Target, an SCP2 domain-containing protein from Vulcanisaeta: MPEDPFELLNSMTQQALPKIASKVTGPVKVFQFTGEGYEPFYVEIGGGTVKLTKGTHKSPTATIQVNKDNLLKMIKGQLDAMQAYFSGAIKVMGNIMDAASLIDVINTARKP

Starting minibinder: MSKEMRKKLIKLLRKRLKKENRFSPEVRERLEKKIEKLLEIEDEEEFDRELSEVFEELREAIEEVKKKD

In silico complex, binder last:
Amino acid sequence: MPEDPFELLNSMTQQALPKIASKVTGPVKVFQFTGEGYEPFYVEIGGGTVKLTKGTHKSPTATIQVNKDNLLKMIKGQLDAMQAYFSGAIKVMGNIMDAASLIDVINTARKP
Amino acid sequence: MSKEMRKKLIKLLRKRLKKENRFSPEVRERLEKKIEKLLEIEDEEEFDRELSEVFEELREAIEEVKKKD
Repeated sequence: MPEDPFELLNSMTQQALPKIASKVTGPVKVFQFTGEGYEPFYVEIGGGTVKLTKGTHKSPTATIQVNKDNLLKMIKGQLDAMQAYFSGAIKVMGNIMDAASLIDVINTARKP
Repeated sequence: MSKEMRKKLIKLLRKRLKKENRFSPEVRERLEKKIEKLLEIEDEEEFDRELSEVFEELREAIEEVKKKD
């Protein structure tokens, strides 16, 4: 079954809210995802919540360019985000430290 | 960003810089100096901004050596 990165990430983060609550405090930051194979979406993290929205945000904190297969692998923990960054499999426009914080949230949400 | 995460990211920077054997001595020295200056920054926002810039400079340098291959 083809998986949708939007649905997978949304399901995982919503189920993991108790575990990630302390990592999603503070001002809201916006992470735009774009790439081949899926509809663009953005993730808003802050105020104790994680919200995913289909579409393109006007002023994201950072934009992450990654194709569908690599994005799915990253969400599942099958592709190391730093390795992907240096290899060029993902491109980050904006503050990479904010992007690193997003990855930490994803990694925490994945853990049982 | 936690202190532990900052330490991990610096460690990853240094590891990737060391792994790359295609850099000229000049490029390597420049990146090493930037990492050392980064560690002297006390302001957390300035530190995180500079850390992000060093990551991008390393990525760009890696891309440049790939083009010459």

All structures and outcomes here are model predictions, so experiments might show something different.

## Variant 1

How does predicted binding shift, if at all, with R14K+R59E in the starting binder?

Result: It shifts sharply downward. R59, on binder helix 3, originally rests against target Y85 and F86, while R14, on helix 1, has no lasting contact. The variant cannot be placed reliably on the target. Shortening the side chain and reversing its charge beside those rings is the likelier cause, though neither mutation is tested alone. The starting binder remains the template, the best design so far, on which each new variant is built.

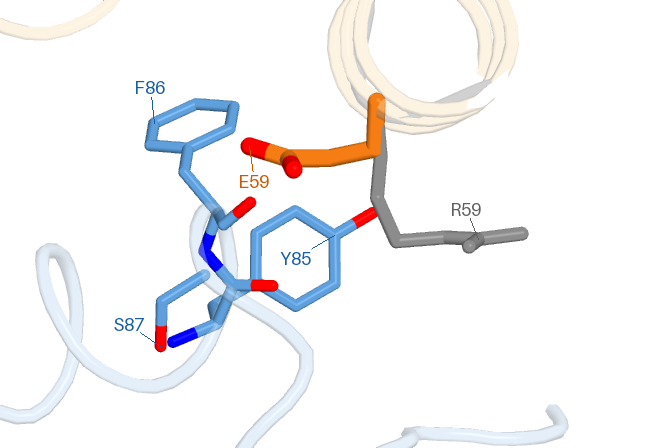
R59E, overlaid on the earlier pose, near target Y85, F86 and S87, with the old side chain gray, the new one orange and target residues blue. Throughout, dashed lines are the polar contacts of just the one model drawn; only those that persist from model to model count as bonds in the text.

## Variant 2

Is the R16I variant predicted to bind less well than the template?

Result: Yes, less well. R16 reaches from binder helix 1 to target F86, and with isoleucine there, no convincing binding mode emerges. A long, flexible arginine may lie along the ring in a way that a short, branched side chain cannot.

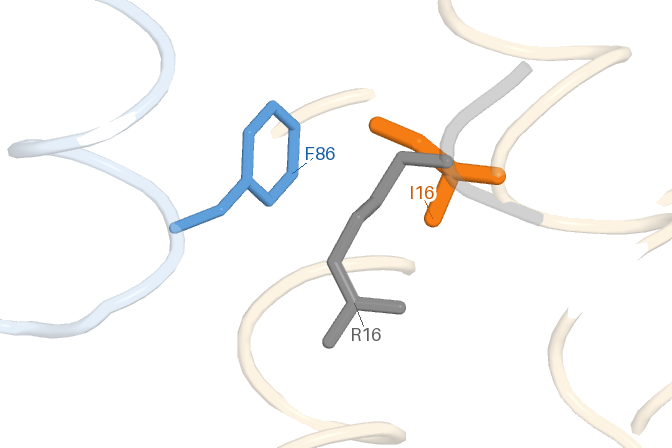
R16I beside target F86.

## Variant 3

Is M5L+E56I expected to improve, impair or maintain binding?

Result: It is expected to improve binding. On binder helix 1, M5 touches target D104, whereas L5 touches both S101 and D104. On helix 3, position 56 trades a hydrogen bond to target Y85 for nonpolar contact with target I96. Elsewhere, binder L9 and D48 lose touch with target M97, and binder S52 stops packing against target I96. The new packing may outweigh these losses, but the credit cannot be divided. Both mutations enter the template.

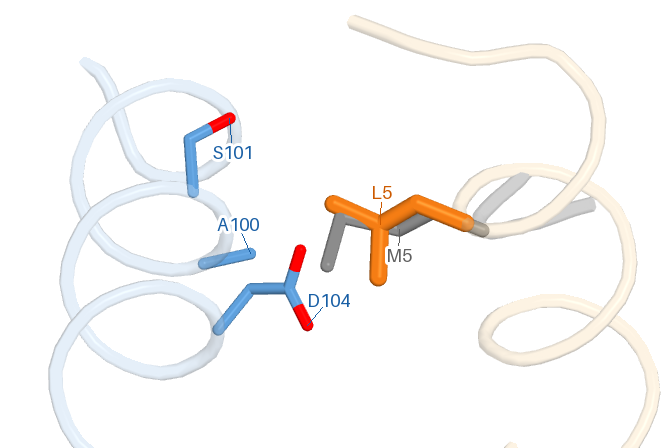
M5L beside target A100, S101 and D104.

## Variant 4

Will L12I+F55Q let the binder engage the target more strongly?

Result: No, far less strongly in the prediction. Binder L12 meets target M82, and binder F55 nestles among target M82, Y85, F86 and M97. The variant has no dependable docked position. Polar glutamine probably suits this aromatic and methionine-rich patch poorly, although the altered branching at position 12 could also matter.

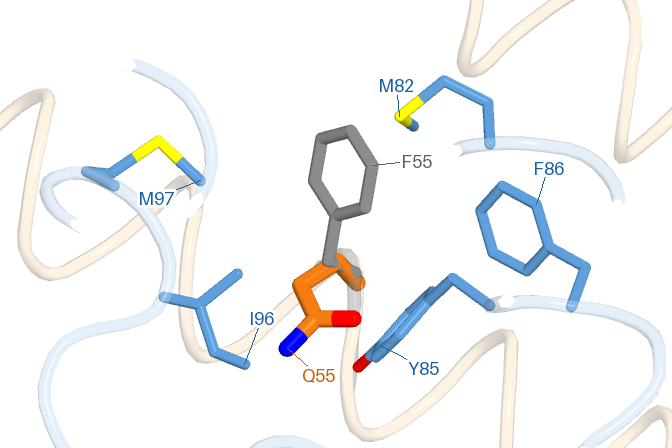
F55Q, overlaid on the earlier pose, among target M82, Y85, F86, I96 and M97.

## Variant 5

Which direction does the computed affinity move with I56M+R59D?

Result: Steeply downward. In the template, I56 lies against target I96, while R59 covers target Y85 and F86 and hydrogen-bonds to the Y85 backbone. The variant's placement is uncertain. Aspartate has neither arginine's reach nor its hydrogen-bond donors, which could explain the drop, though I56M may contribute.

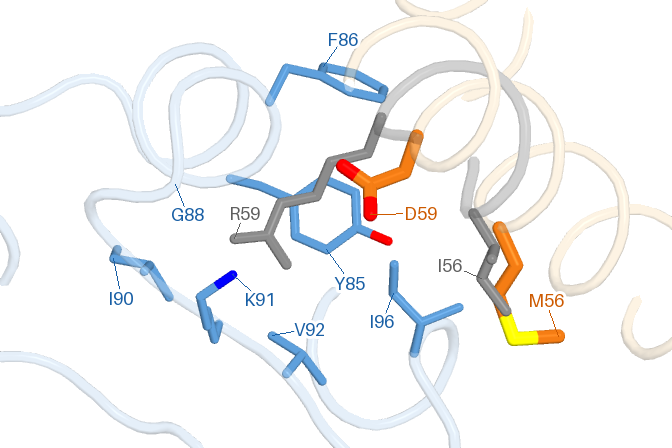
I56M+R59D near target Y85, F86, I90 and I96.

## Variant 6

Relative to the template, is the L5H+R16W variant a tighter or a looser binder?

Result: Much looser, as modelled. Both mutations alter helix 1, where binder L5 contacts target S101 and D104 and binder R16 contacts target F86. No trustworthy complex emerges to show what replaces these contacts. Histidine is more polar than leucine and tryptophan is bulkier than arginine, so either could spoil the fit.

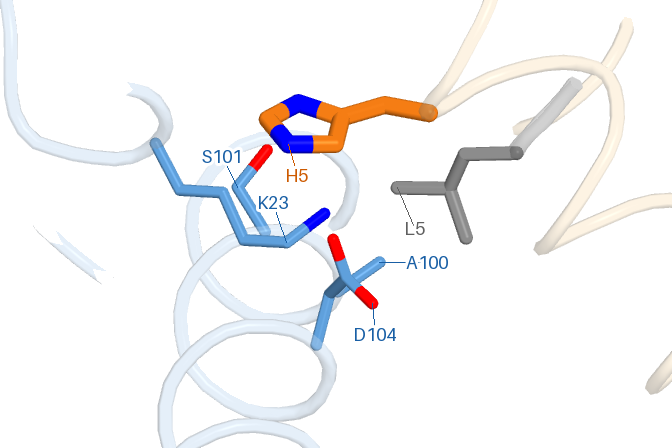
L5H near target K23, A100, S101 and D104.

## Variant 7

How does binding shift, if at all, with L5V+K66F?

Result: Predicted binding shifts far downward. The shorter V5 keeps contact with target D104 but no longer reaches S101. Near the end of binder helix 3, K66 hydrogen-bonds to the backbone of target S87; the phenylalanine side chain cannot, and finds no stable partner. Either loss, or both, may be responsible.

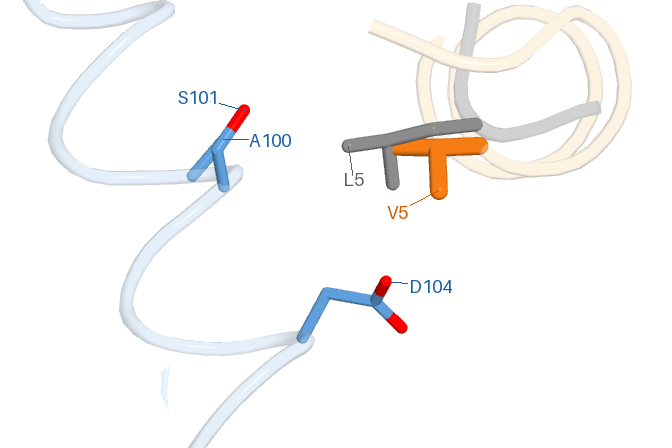
L5V beside target A100, S101 and D104.

## Variant 8

Does the L5Y+L51W variant bind less well than the template?

Result: Yes, it is predicted to bind far less well. Binder L5 sits against target S101 and D104, and L51, on binder helix 3, against target M97. With large rings at both positions, the binder adopts no clear orientation, perhaps because the extra bulk holds it away from the target's helical surface.

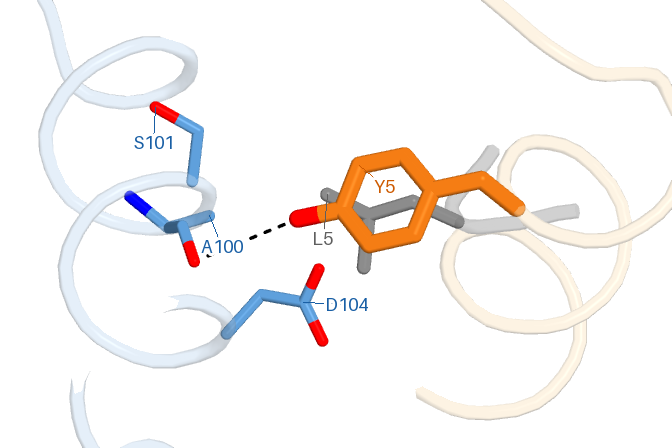
L5Y beside target A100, S101 and D104.

## Variant 9

Is M1V+R59L expected to improve, impair or maintain binding?

Result: It is expected to impair binding severely. M1, at the binder's tip, touches target M97, and binder R59 engages target Y85 and F86. The variant cannot be docked with confidence. Leucine offers a nonpolar surface but cannot reproduce arginine's hydrogen bond to the Y85 backbone. Hydrophobicity alone may therefore be insufficient at position 59, though M1V clouds that inference.

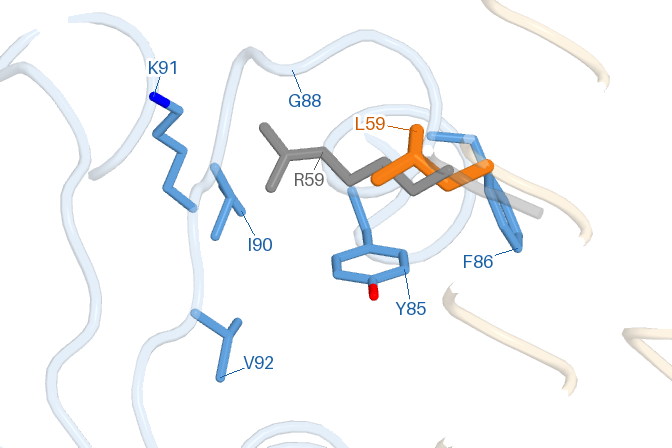
R59L near target Y85, F86, G88 and I90.

## Variant 10

Will R16L+I62V let the binder engage the target more strongly?

Result: No, less strongly, according to the model. Both binder positions contact target F86 in the template. L16 preserves its contact, but V62 on helix 3, one carbon smaller than isoleucine, only grazes the ring. Binder K8 also comes close to target K111. Thinner packing and repulsion between the lysines are both plausible costs.

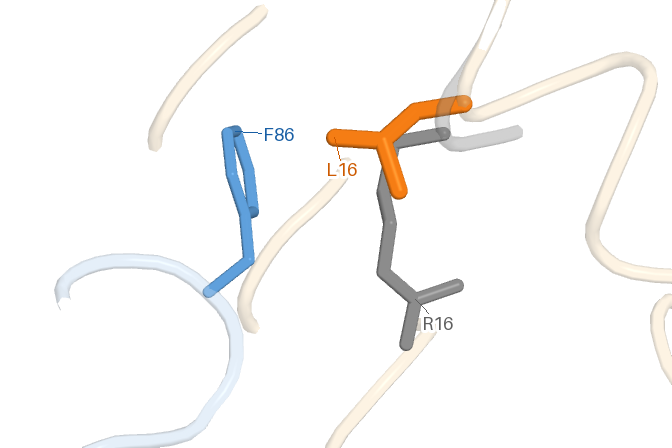
R16L beside target F86.

## Variant 11

Which direction does the predicted affinity move with S52M?

Result: Downward, by a large margin. S52, on binder helix 3, touches target M97, and methionine touches both I96 and M97. The added contact does not explain the decline. One possibility is that this position sits too close to the target to hold a long side chain comfortably.

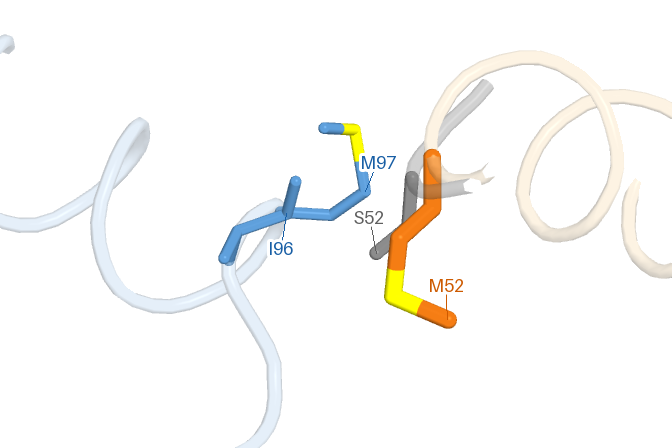
S52M beside target I96 and M97.

## Variant 12

Relative to the template, is the L12Y variant a tighter or a looser binder?

Result: Tighter, in the prediction. On binder helix 1, tyrosine keeps leucine's contact with target M82, adds packing against target F86 and hydrogen-bonds to the backbone of target Q83. Its ring appears to suit the nonpolar patch while carrying a hydroxyl out to a polar partner. The gain belongs to this single mutation, which joins the template.

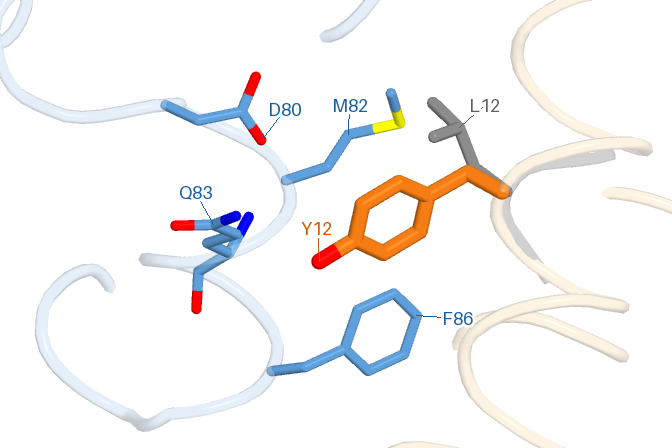
L12Y among target D80, M82, Q83 and F86.

## Variant 13

How does computed binding shift, if at all, with R16E+S52A?

Result: It shifts downward. Like the residues they replace, binder E16 lies against target F86 and binder A52 against target M97. Binder Y12 even gains a hydrogen bond to target D80, so the contacts leave the decline unexplained. The charge reversal at position 16 and the missing hydroxyl at 52 are both candidates.

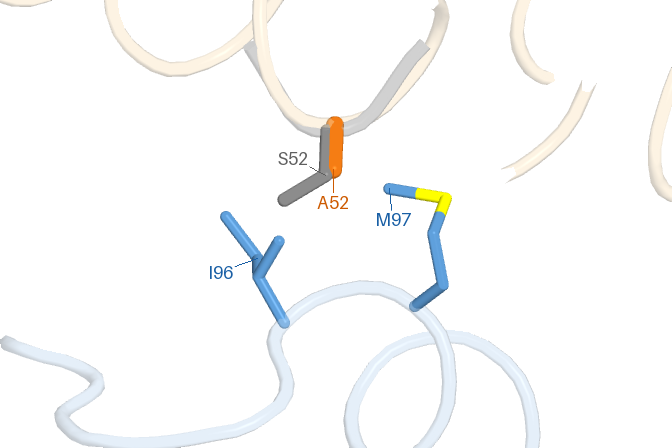
S52A beside target I96 and M97.

## Variant 14

Does the E36K+E63L variant bind less well than the template?

Result: No, it is predicted to bind better. Neither glutamate has a persistent target contact, nor does K36 on binder helix 2. L63, on helix 3, brushes target F86, S87 and G88, and binder R59 gains a hydrogen bond to the backbone of target I90. Leucine may help helix 3 settle beside this target loop, or the binder's more positive charge may help. The two effects are not separated, and both mutations are carried forward.

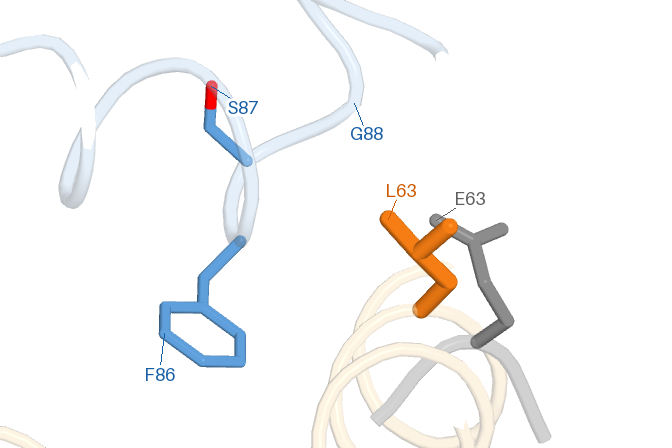
E63L near target F86, S87 and G88.

## Variant 15

Is F47W+F55M expected to improve, impair or maintain binding?

Result: It is expected to impair binding. Binder position 47 has no regular target contact with either ring. At 55, methionine retains target M82 and Y85 and picks up I96, but gives up F86 and M97. Binder L13 now meets target F86 and binder D48 meets target M97, while binder L9 leaves target A100. A broad phenyl ring probably fills this patch better than a flexible chain, though F47W could share the blame.

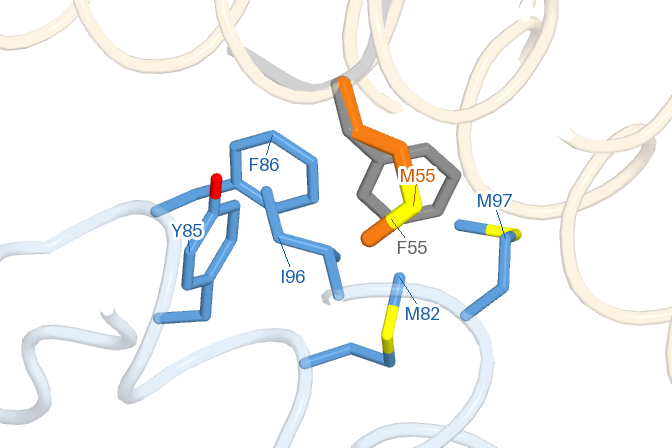
F55M among target M82, Y85, F86, I96 and M97.

## Variant 16

Will R16E+L51M let the binder engage the target more strongly?

Result: No, modelled binding is weaker. In this template R16 only skims target F86, whereas E16 packs against it. M51 keeps leucine's contact with target M97. Binder D48 gains contact with M97 as binder S52 loses it, and binder F55 reaches target I96. These exchanges offer no clear explanation, but an acidic residue at 16 again accompanies a decline.

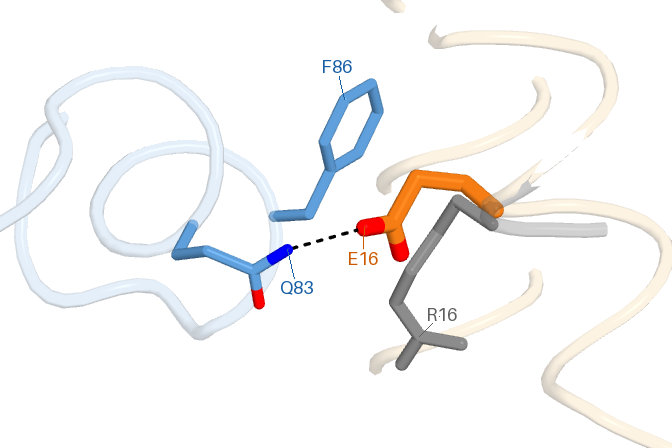
R16E near target Q83 and F86.

## Variant 17

Which direction does the predicted affinity move with S52A alone?

Result: It stays about where it is. Alanine touches target M97 just as serine does, so the hydroxyl seems dispensable. Together with S52M, this suggests that small size is what matters here. It also points to R16E as the cost in variant 13, although that variant has an earlier template. The template keeps S52.

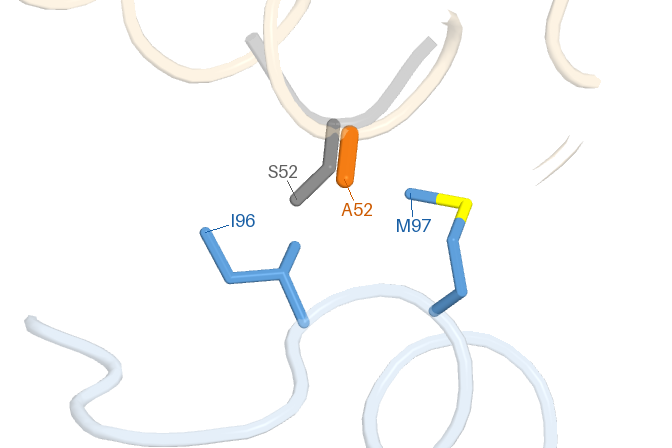
S52A next to target I96 and M97.

## Variant 18

Relative to the template, is the L51Y+L58W variant a tighter or a looser binder?

Result: It is predicted to be far looser. Along binder helix 3, L51 rests on target M97 and L58 on target F86. Enlarging both leaves no credible bound arrangement. These leucines flank binder F55 on the same helical face, so bigger rings may crowd the interface or disturb the binder's own core.

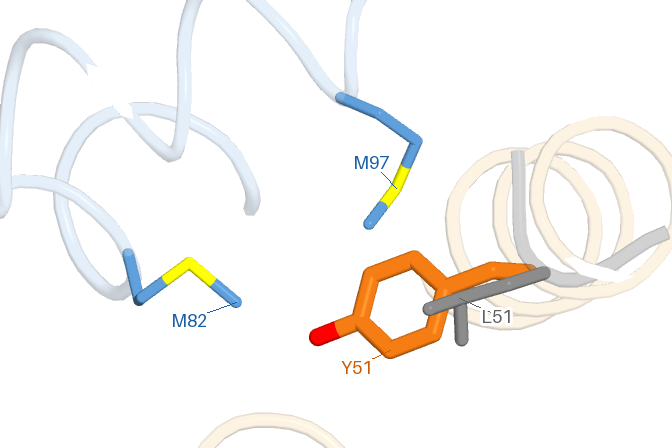
L51Y near target M82 and M97.

## Variant 19

How does predicted binding shift, if at all, with Y12G+R59E?

Result: It shifts strongly downward. Binder Y12 packs against target M82 and F86 and hydrogen-bonds to the Q83 backbone. Binder R59 packs against target Y85 and F86 and hydrogen-bonds to the Y85 and I90 backbones. The variant has no well-defined position on the target. Glycine removes the ring and can destabilize a helix, while glutamate cannot donate arginine's hydrogen bonds, so both mutations plausibly contribute.

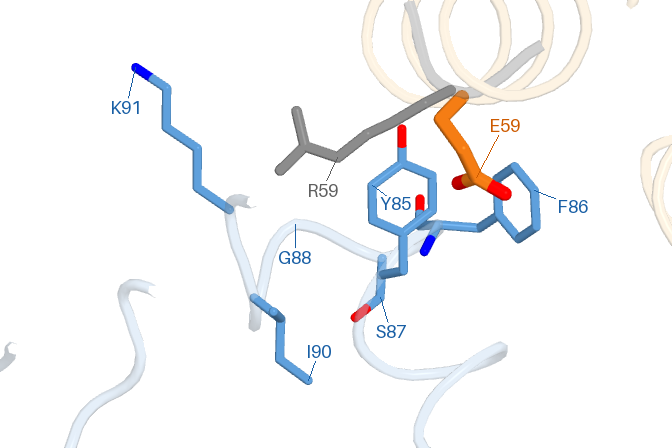
R59E, overlaid on the earlier pose, near target Y85, F86, G88 and I90.

## What the predictions favor

The best design is variant 14, which carries M5L+L12Y+E36K+E56I+E63L. It is predicted to bind far better than the starting binder, and its interface is modelled with confidence.

Final sequence: MSKELRKKLIKYLRKRLKKENRFSPEVRERLEKKIKKLLEIEDEEEFDRELSEVFIELREAILEVKKKD

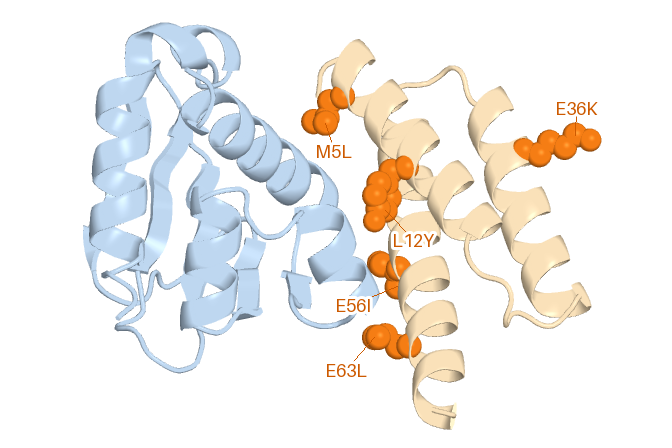
The final complex, with the target pale blue, the binder pale orange and side chains that differ from the start as orange spheres.

The predictions favor close nonpolar packing over target M82, Y85, F86, I96 and M97. Binder F55 supplies the central ring, surrounded by medium-sized aliphatic side chains at L9, L51, I56, L58 and I62. Leucine is also favored at binder position 5, against target S101 and D104, and at 63, on the rim. Most of these preferences rest on paired mutations or on contacts alone.

Around that patch, the favored side chains are long enough to hydrogen-bond to the target's backbone: binder Y12 to target Q83, binder R59 to target Y85 and I90, and binder K66 to target S87. Tyrosine at 12, which both packs and bonds, has the most direct support. Binder position 16 fares best as arginine, and position 52 as a small residue, serine or alanine.

The predictions disfavor replacing binder F55, R59 or R16, lengthening the side chain at 52, and putting bulky rings at 5, 51 or 58.